# Shaping a nanobody against a DUF4183 domain

A glycine, with no side chain to cover its backbone, lay among small hydrophobic residues and glutamates at this binding site. The target was a DUF4183 domain-containing protein from Bacillales, and the binder was a 113-residue nanobody.

Target sequence: MALKIMKLAVFATTNVTANPVVSTFFYENAAQVVGAGTITIPVESFWTDTGANASTLPALTTNNSFFNVFINGIQQMGNLLAYTPGDTGTGQLVVTVPEGSTVEAGVPIVLSVTNYTPAAATDILT

Starting nanobody: EVQLVESGGGVVQPGGSLRLSCVASRIIVGFSIMAWYRQTPGNQRDWLATISIFGRLYYADSVKGRFTVSRDNAKNTVYLQMNSLRPEDTALYYCRDSRYDYWGQGTLVTVSS

Co-folded model of the target and the binder:
């Protein structure tokens, strides 16, 4: 007599959403900076994507965020950047200009911050 | 090939005025960052003024209030209006596209009594 093991039939469907929120901030460098030096941009000196003055740099969602900085359309290495989230008086971006480099007056500096709030919904059918 | 051609240089007495022009080809000045520099013999080029893509104006402290940068997008031309000129303003003046790093050949300005 052969023993049969009954197998439970379980079907699962999972819907996953990434839920990105992108915040884009624009600044024009006000005067030539010849390295070595820094450019400190308080949040109120940025424009938002709509052209309004910015008032908040968003917090970075733990393990679900990143930011990029572009100077004259060129992405900057992260070791040259210090991002401090916060409202007016606290939030700022600091860009390091290394020796041998120059950031010209009028050059755009674009900060793009991406935060995700991932969600998953699973339906189990028996 | 991109060309930036400066003109309007010359000899002027102290206190006088000159308007420099920079005509661009194969770039659009309204979509770039256009700047003026000057150079005296034996020295590096000094930044003077910039007009950004958005039309914002930036000046070095040494020329603020005396020099004005502007552009005419229809003529693809950038201008430097220089007022209250001094002997120390004597230099070779360059137009630069700071977005793509192109330079003109320069135009000589001499301020002498």
């Amino acid at each position: 007599m052969a023993l049969k093991i009954m197998k439970l039939a379980v079907f699962a469907t999972t819907n996953v959403t990434a839920n990105p929120v992108v915040s884009t901030f624009f600044y024009e460098n006000a005067a030539q900076v010849v390295g070595a030096g820094t450019i400190t941009i308080p949040v109120e000196s940025f424009w938002t994507d709509t052209g309004a003055n910015a008032s908040t740099l968003p917090a970075l969602t733990t393990n679900n965020s990143f930011f990029n900085v572009f100077i004259n359309g060129i992405q900057q290495m992260g070791n040259l950047l210090a991002y401090t989230p916060g409202d007016t008086g606290t939030g700022q971006l600091v860009v390091t200009v290394p020796e041998g480099s120059t950031v010209e007056a009028g050059v755009p500096i674009v900060l793009s911050v991406t935060n995700y709030t991932p969600a998953a919904a699973t339906d189990i059918l028996t | 090939e991109v060309q930036l051609v400066e003109s309007g240089g010359g000899v002027v007495q102290p206190g006088g005025s000159l308007r420099l022009s920079c005509v661009a080809s194969r770039i659009i000045v309204g979509f770039s960052i256009m700047a003026w520099y000057r150079q005296t013999p034996g020295n590096q080029r000094d930044w003077l003024a910039t007009i950004s893509i958005f039309g914002r104006l930036y000046y070095a402290d040494s020329v603020k209030g005396r020099f004005t940068v502007s552009r005419d997008n229809a003529k693809n031309t950038v201008y430097l209006q220089m007022n209250s000129l001094r002997p120390e303003d004597t230099a070779l003046y360059y137009c630069r596209d700071s977005r793509y790093d192109y330079w003109g050949q320069g135009t000589l300005v001499t301020v002498s009594s």

All structures were modeled, and their implications for binding are estimates that no experiment has checked. Numbering runs sequentially along each chain, without an antibody scheme. Each step altered the best design so far, called the reference, and was compared with it.

## Around the target's Gly106 and Asn72

Step 1 put leucine in place of the nanobody's Ile33 and tyrosine in place of its Arg99. Ile33, in CDR1, had rested against the target's Gly106 and Val107, while Arg99, in CDR3, had made a backbone hydrogen bond to the target's Asn72. The pair was predicted to be strongly deleterious. No reliable binding arrangement emerged, and neither change could be blamed individually.

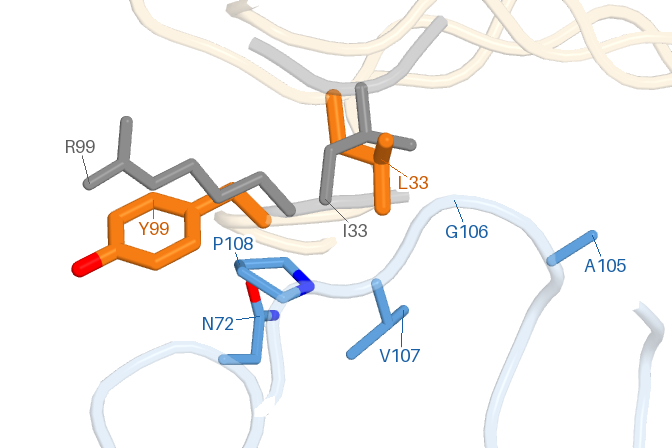
Leucine in place of Ile33 and tyrosine in place of Arg99 near the target's Asn72, Gly106 and Val107, with old side chains gray, new ones orange and target residues blue. Throughout, dashed lines are the polar contacts of just the one model drawn; the text follows the consensus of the predictions, so the two can differ.

Step 2 placed asparagine at Arg99 alone, shortening the residue bonded to Asn72 and removing its charge. This was predicted to be deleterious. The nanobody's placement became uncertain, leaving no contacts to explain why.

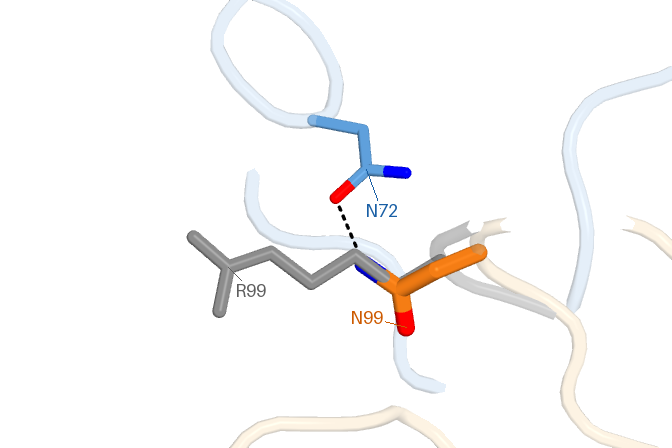
Asparagine in place of Arg99, beside the target's Asn72.

Step 3 introduced glutamate in place of Tyr58. This CDR2 tyrosine had hydrogen-bonded to the target's Glu28 and lain against Glu28, Ala30 and Gly106. The change was predicted to be strongly deleterious, and the complex could not be modeled with confidence. Glutamate lacks the broad ring and would probably be repelled by Glu28.

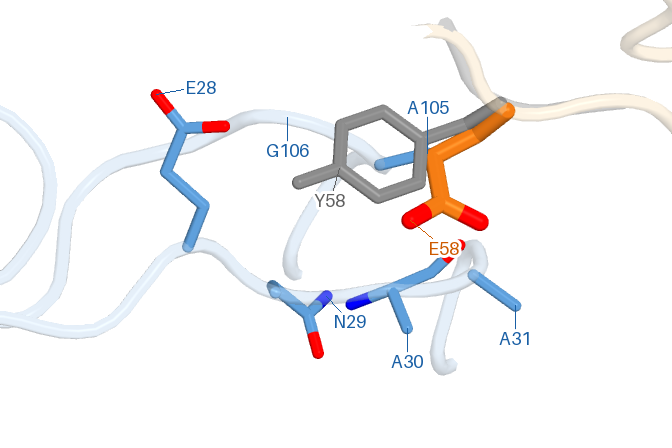
Glutamate in place of Tyr58, laid onto the earlier pose near the target's Glu28, Ala30 and Gly106.

In step 4, aspartate took the place of Ile33 against Gly106 and Val107. The predicted effect was strongly deleterious, with no dependable orientation for the nanobody. Burying a charge against this nonpolar patch would likely cost favorable interactions with water and return little.

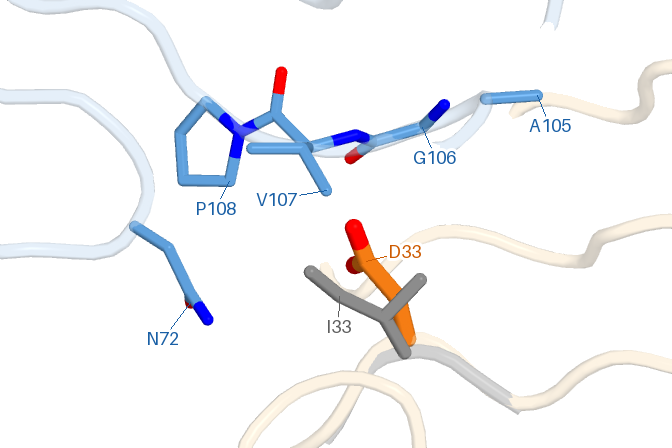
Aspartate in place of Ile33, laid onto the earlier pose beside the target's Gly106 and Val107.

## CDR2 and the target's Glu28

Step 5 put phenylalanine in place of Ser52, which had hydrogen-bonded to the target's Glu28 and sat against Gly106. It was predicted to be strongly deleterious. The model found no convincing fit, plausibly because the ring needs far more room and has no hydroxyl to offer Glu28.

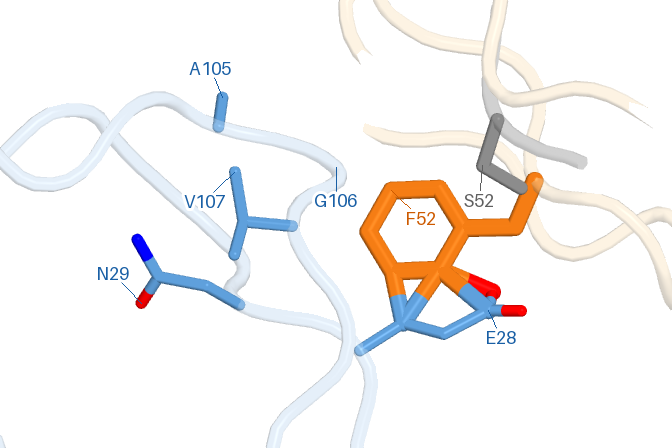
Phenylalanine in place of Ser52, near the target's Glu28 and Gly106.

Glycine in place of Tyr58, in step 6, removed the side chain that met Glu28, Ala30 and Gly106. This was predicted to be strongly deleterious and left the binding geometry unresolved. With no charge introduced, the result suggested that losing the tyrosine was costly in itself.

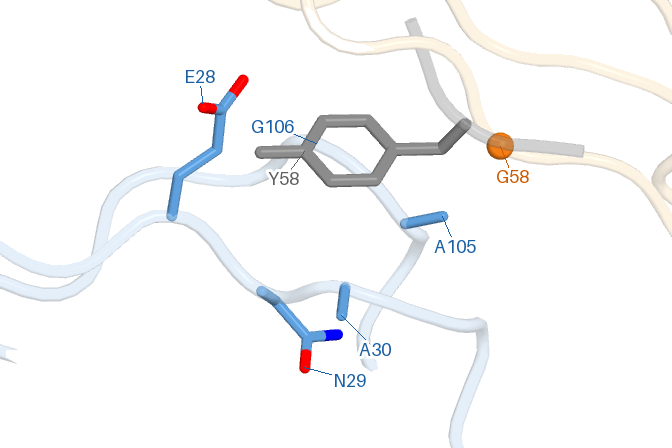
Glycine in place of Tyr58, near the target's Glu28, Ala30 and Gly106.

Step 7 introduced arginine in place of Phe54, a CDR2 residue that had only grazed Glu28. The change was predicted to be beneficial, and this design became the reference. Arginine lightly touched the target's Glu28 and Trp47. A positive group may suit a spot beside an acid and an aromatic ring, though such faint contacts did not establish the cause.

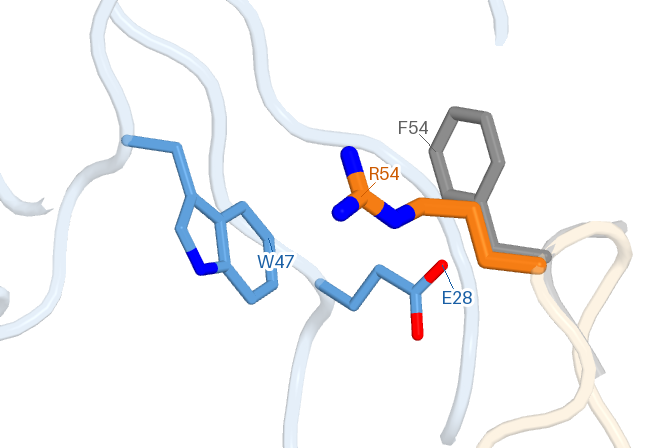
Arginine in place of Phe54, near the target's Glu28 and Trp47.

## CDR3 and CDR1

Step 8 tested asparagine in place of Arg99 on the new reference, where the backbone bond to the target's Asn72 persisted. It was predicted to be deleterious. Asn99 merely brushed Asn72, while the nanobody's Ser52 gained contact with Gly106 and its Arg56 with Glu28. Those gains apparently did not offset the lost bond.

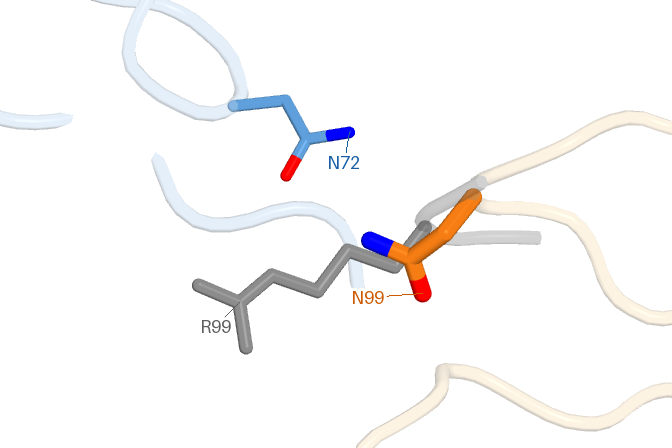
Asparagine in place of Arg99, with the target's Asn72.

Step 9 put threonine in place of Ile33, over the target's Gly106 and Val107. This was predicted to be strongly deleterious, and no trustworthy complex resulted. Threonine branches like isoleucine but is shorter and more polar, so the patch probably needed more hydrophobic surface.

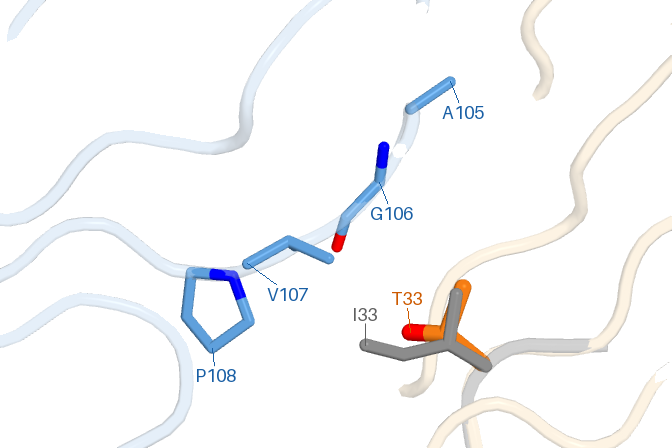
Threonine in place of Ile33, laid onto the earlier pose beside the target's Gly106 and Val107.

Step 10 placed isoleucine at Ser98, a CDR3 residue then in only slight contact with the target's Asn72 and Glu104. Predicted to be beneficial, the change joined Arg54 in the reference. Ile98 settled against Glu104, and the nanobody's Thr50 gained a hydrogen bond to the backbone of the target's Ala105, although Arg99 lost its bond to Asn72. The larger side chain may have fitted against the nonpolar stem of the glutamate.

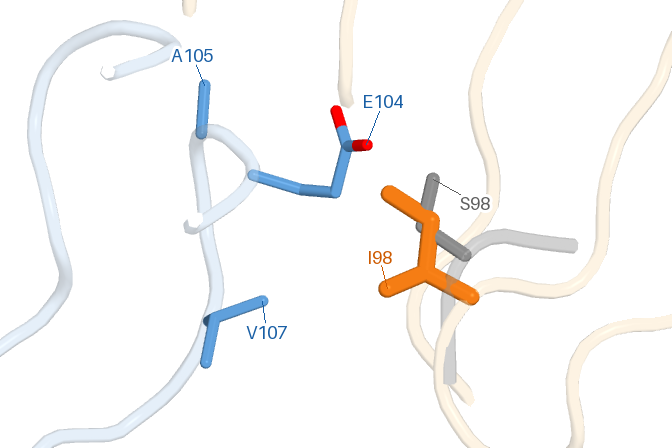
Isoleucine in place of Ser98, near the target's Glu104, Ala105 and Val107.

Step 11 combined aspartate in place of the nanobody's Ile28 with asparagine in place of Arg99. Ile28, in CDR1, had no lasting target contact, and Arg99 now only skimmed Asn72. Together they were predicted to be beneficial, and both were carried forward. Asp28 made no stable contact either, Asn99 remained marginal, and Thr50 lost its bond to Ala105, so the contacts did not explain the gain. Asparagine may have been easier to tolerate with the Asn72 bond already gone, but neither change could be credited alone.

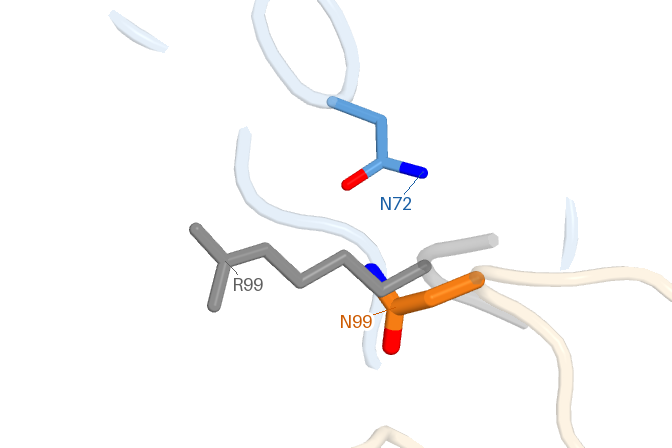
Asparagine in place of Arg99, next to the target's Asn72.

## CDR2 and its neighbors

Step 12 put lysine in place of Arg54, which by then leaned on the target's Trp47. The change was predicted to be neutral, and arginine stayed. Lysine made only glancing contact with Glu28, suggesting that a long, positive side chain mattered more than the contact with tryptophan.

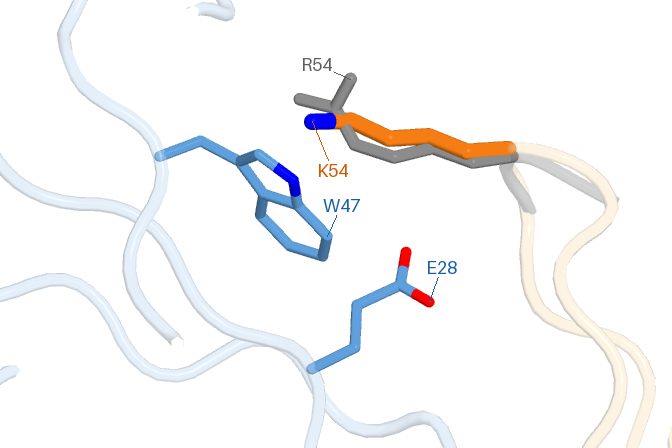
Lysine in place of Arg54, near the target's Glu28 and Trp47.

Step 13 introduced lysine in place of Ser52, the small residue against the target's Gly106 and bonded to Glu28. It was predicted to be strongly deleterious, with no credible docking arrangement. Although its charge complements Glu28, lysine was probably too large, as phenylalanine seemed to be.

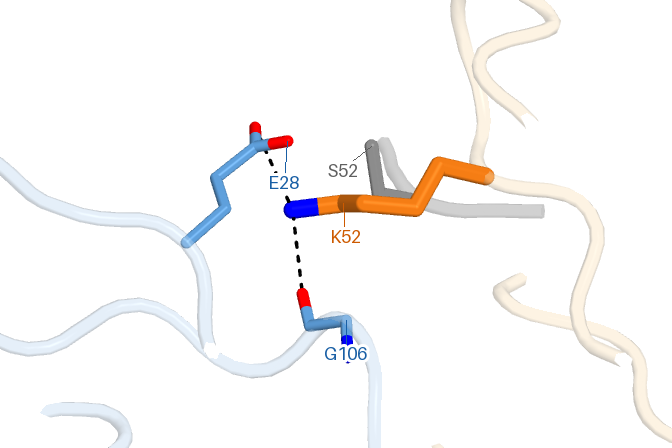
Lysine in place of Ser52, near the target's Glu28 and Gly106.

Glycine replaced CDR2's Thr50 in step 14, removing a side chain that had rested on the target's Ala105. The predicted effect was deleterious. Gly50 had no consistent contact, and although Tyr58 now reached Ala105, it seemingly could not make up for the missing threonine.

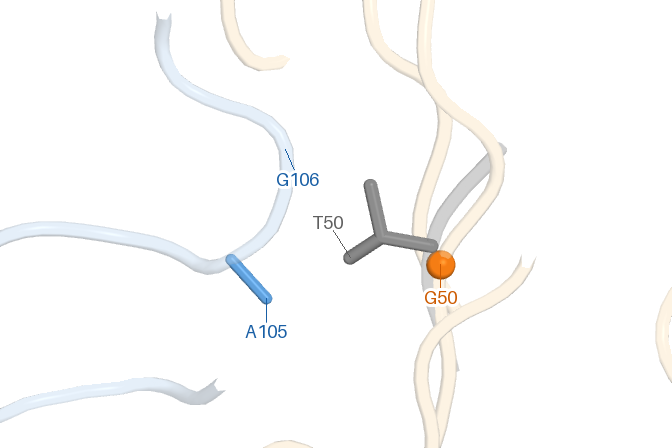
Glycine in place of Thr50, near the target's Ala105 and Gly106.

Step 15 paired threonine in place of Ser52 with alanine in place of Tyr58. Both original residues had hydrogen-bonded to Glu28 and touched Gly106, and the tyrosine had also covered Ala30. The combination was predicted to be strongly deleterious. Thr52 kept the hydrogen bond and lay against Glu28 and Gly106, whereas Ala58 scarcely reached Ala30 and Ala105. Loss of the tyrosine was the likelier cause, though threonine was never tested alone.

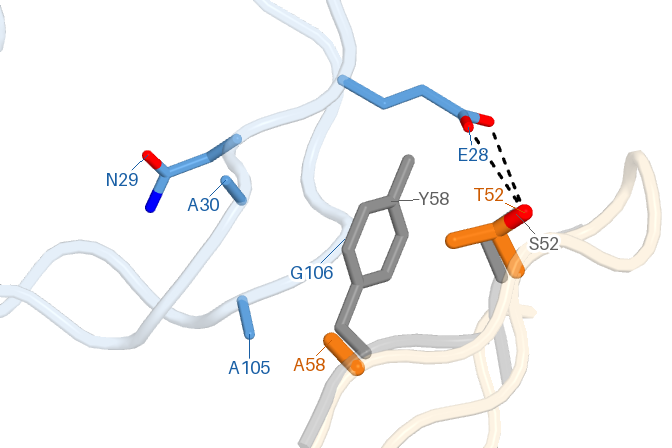
Threonine in place of Ser52 and alanine in place of Tyr58, near the target's Glu28, Ala30 and Gly106.

## Across the three loops

Step 16 put phenylalanine in place of Ile33, against the target's Gly106 and Val107, and tyrosine in place of Thr50, against Ala105. This was predicted to be strongly deleterious, and the nanobody could not be placed reliably. Either ring, or both, may have crowded this stretch of the target.

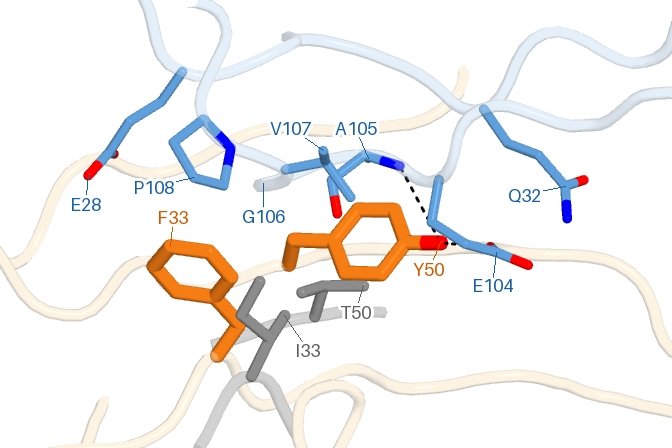
Phenylalanine in place of Ile33 and tyrosine in place of Thr50, near the target's Ala105, Gly106 and Val107.

Step 17 restored phenylalanine in place of Arg54 and serine in place of Ile98, which had contacted the target's Trp47 and Glu104, respectively. The double reversal was predicted to be strongly deleterious. Phe54 only brushed Glu28, and Ser98 held no persistent contact. This agreed with the separate gains in steps 7 and 10, without showing which reversal cost more.

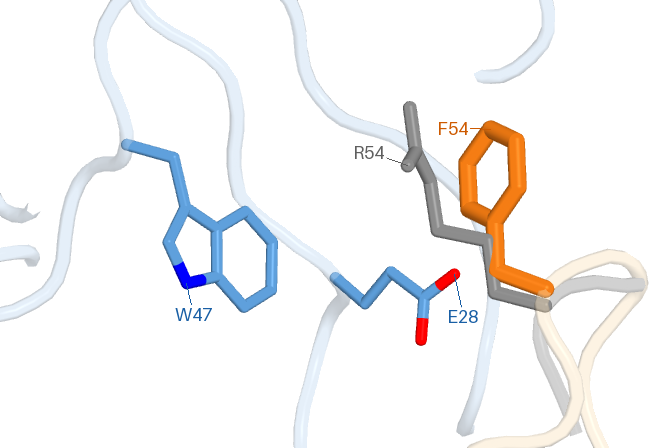
Phenylalanine in place of Arg54, near the target's Glu28 and Trp47.

## What the target wants

The best design came from step 11 and carried Asp28, Arg54, Ile98 and Asn99. Its interface was modeled confidently, and it was predicted to be a large improvement on the start.

Final nanobody: EVQLVESGGGVVQPGGSLRLSCVASRIDVGFSIMAWYRQTPGNQRDWLATISIRGRLYYADSVKGRFTVSRDNAKNTVYLQMNSLRPEDTALYYCRDINYDYWGQGTLVTVSS

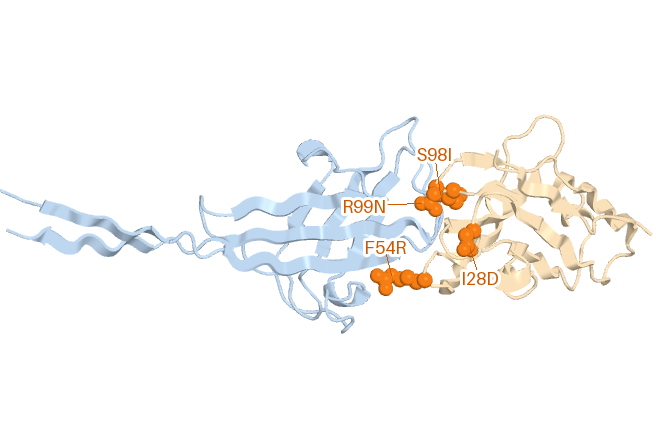
The final complex, with the target pale blue, the nanobody pale orange and side chains differing from the start as orange spheres.

The predictions favored a close fit over the target's Ala105, Gly106 and Val107, supplied by the nanobody's hydrophobic Ile33 and compact Thr50. Beside the target's Glu28, they favored small, hydrogen-bonding Ser52 and aromatic, hydrogen-bonding Tyr58. Nanobody position 54 did best with arginine or lysine, and position 98 with isoleucine against the target's Glu104. Asp28 and Asn99 were favored only as a pair.

Other nanobody contacts were never varied: Arg56 ended in a salt bridge with Glu28, Arg96 formed one with Glu104, and framework Tyr37 hydrogen-bonded to Glu104. The nanobody's own Trp47 covered the target's Ala31, Gln32 and Ala105.

The predictions argued against small polar or acidic residues at nanobody position 33, large side chains at 52, glycine at 50, rings at 33 and 50 together, and giving up Tyr58.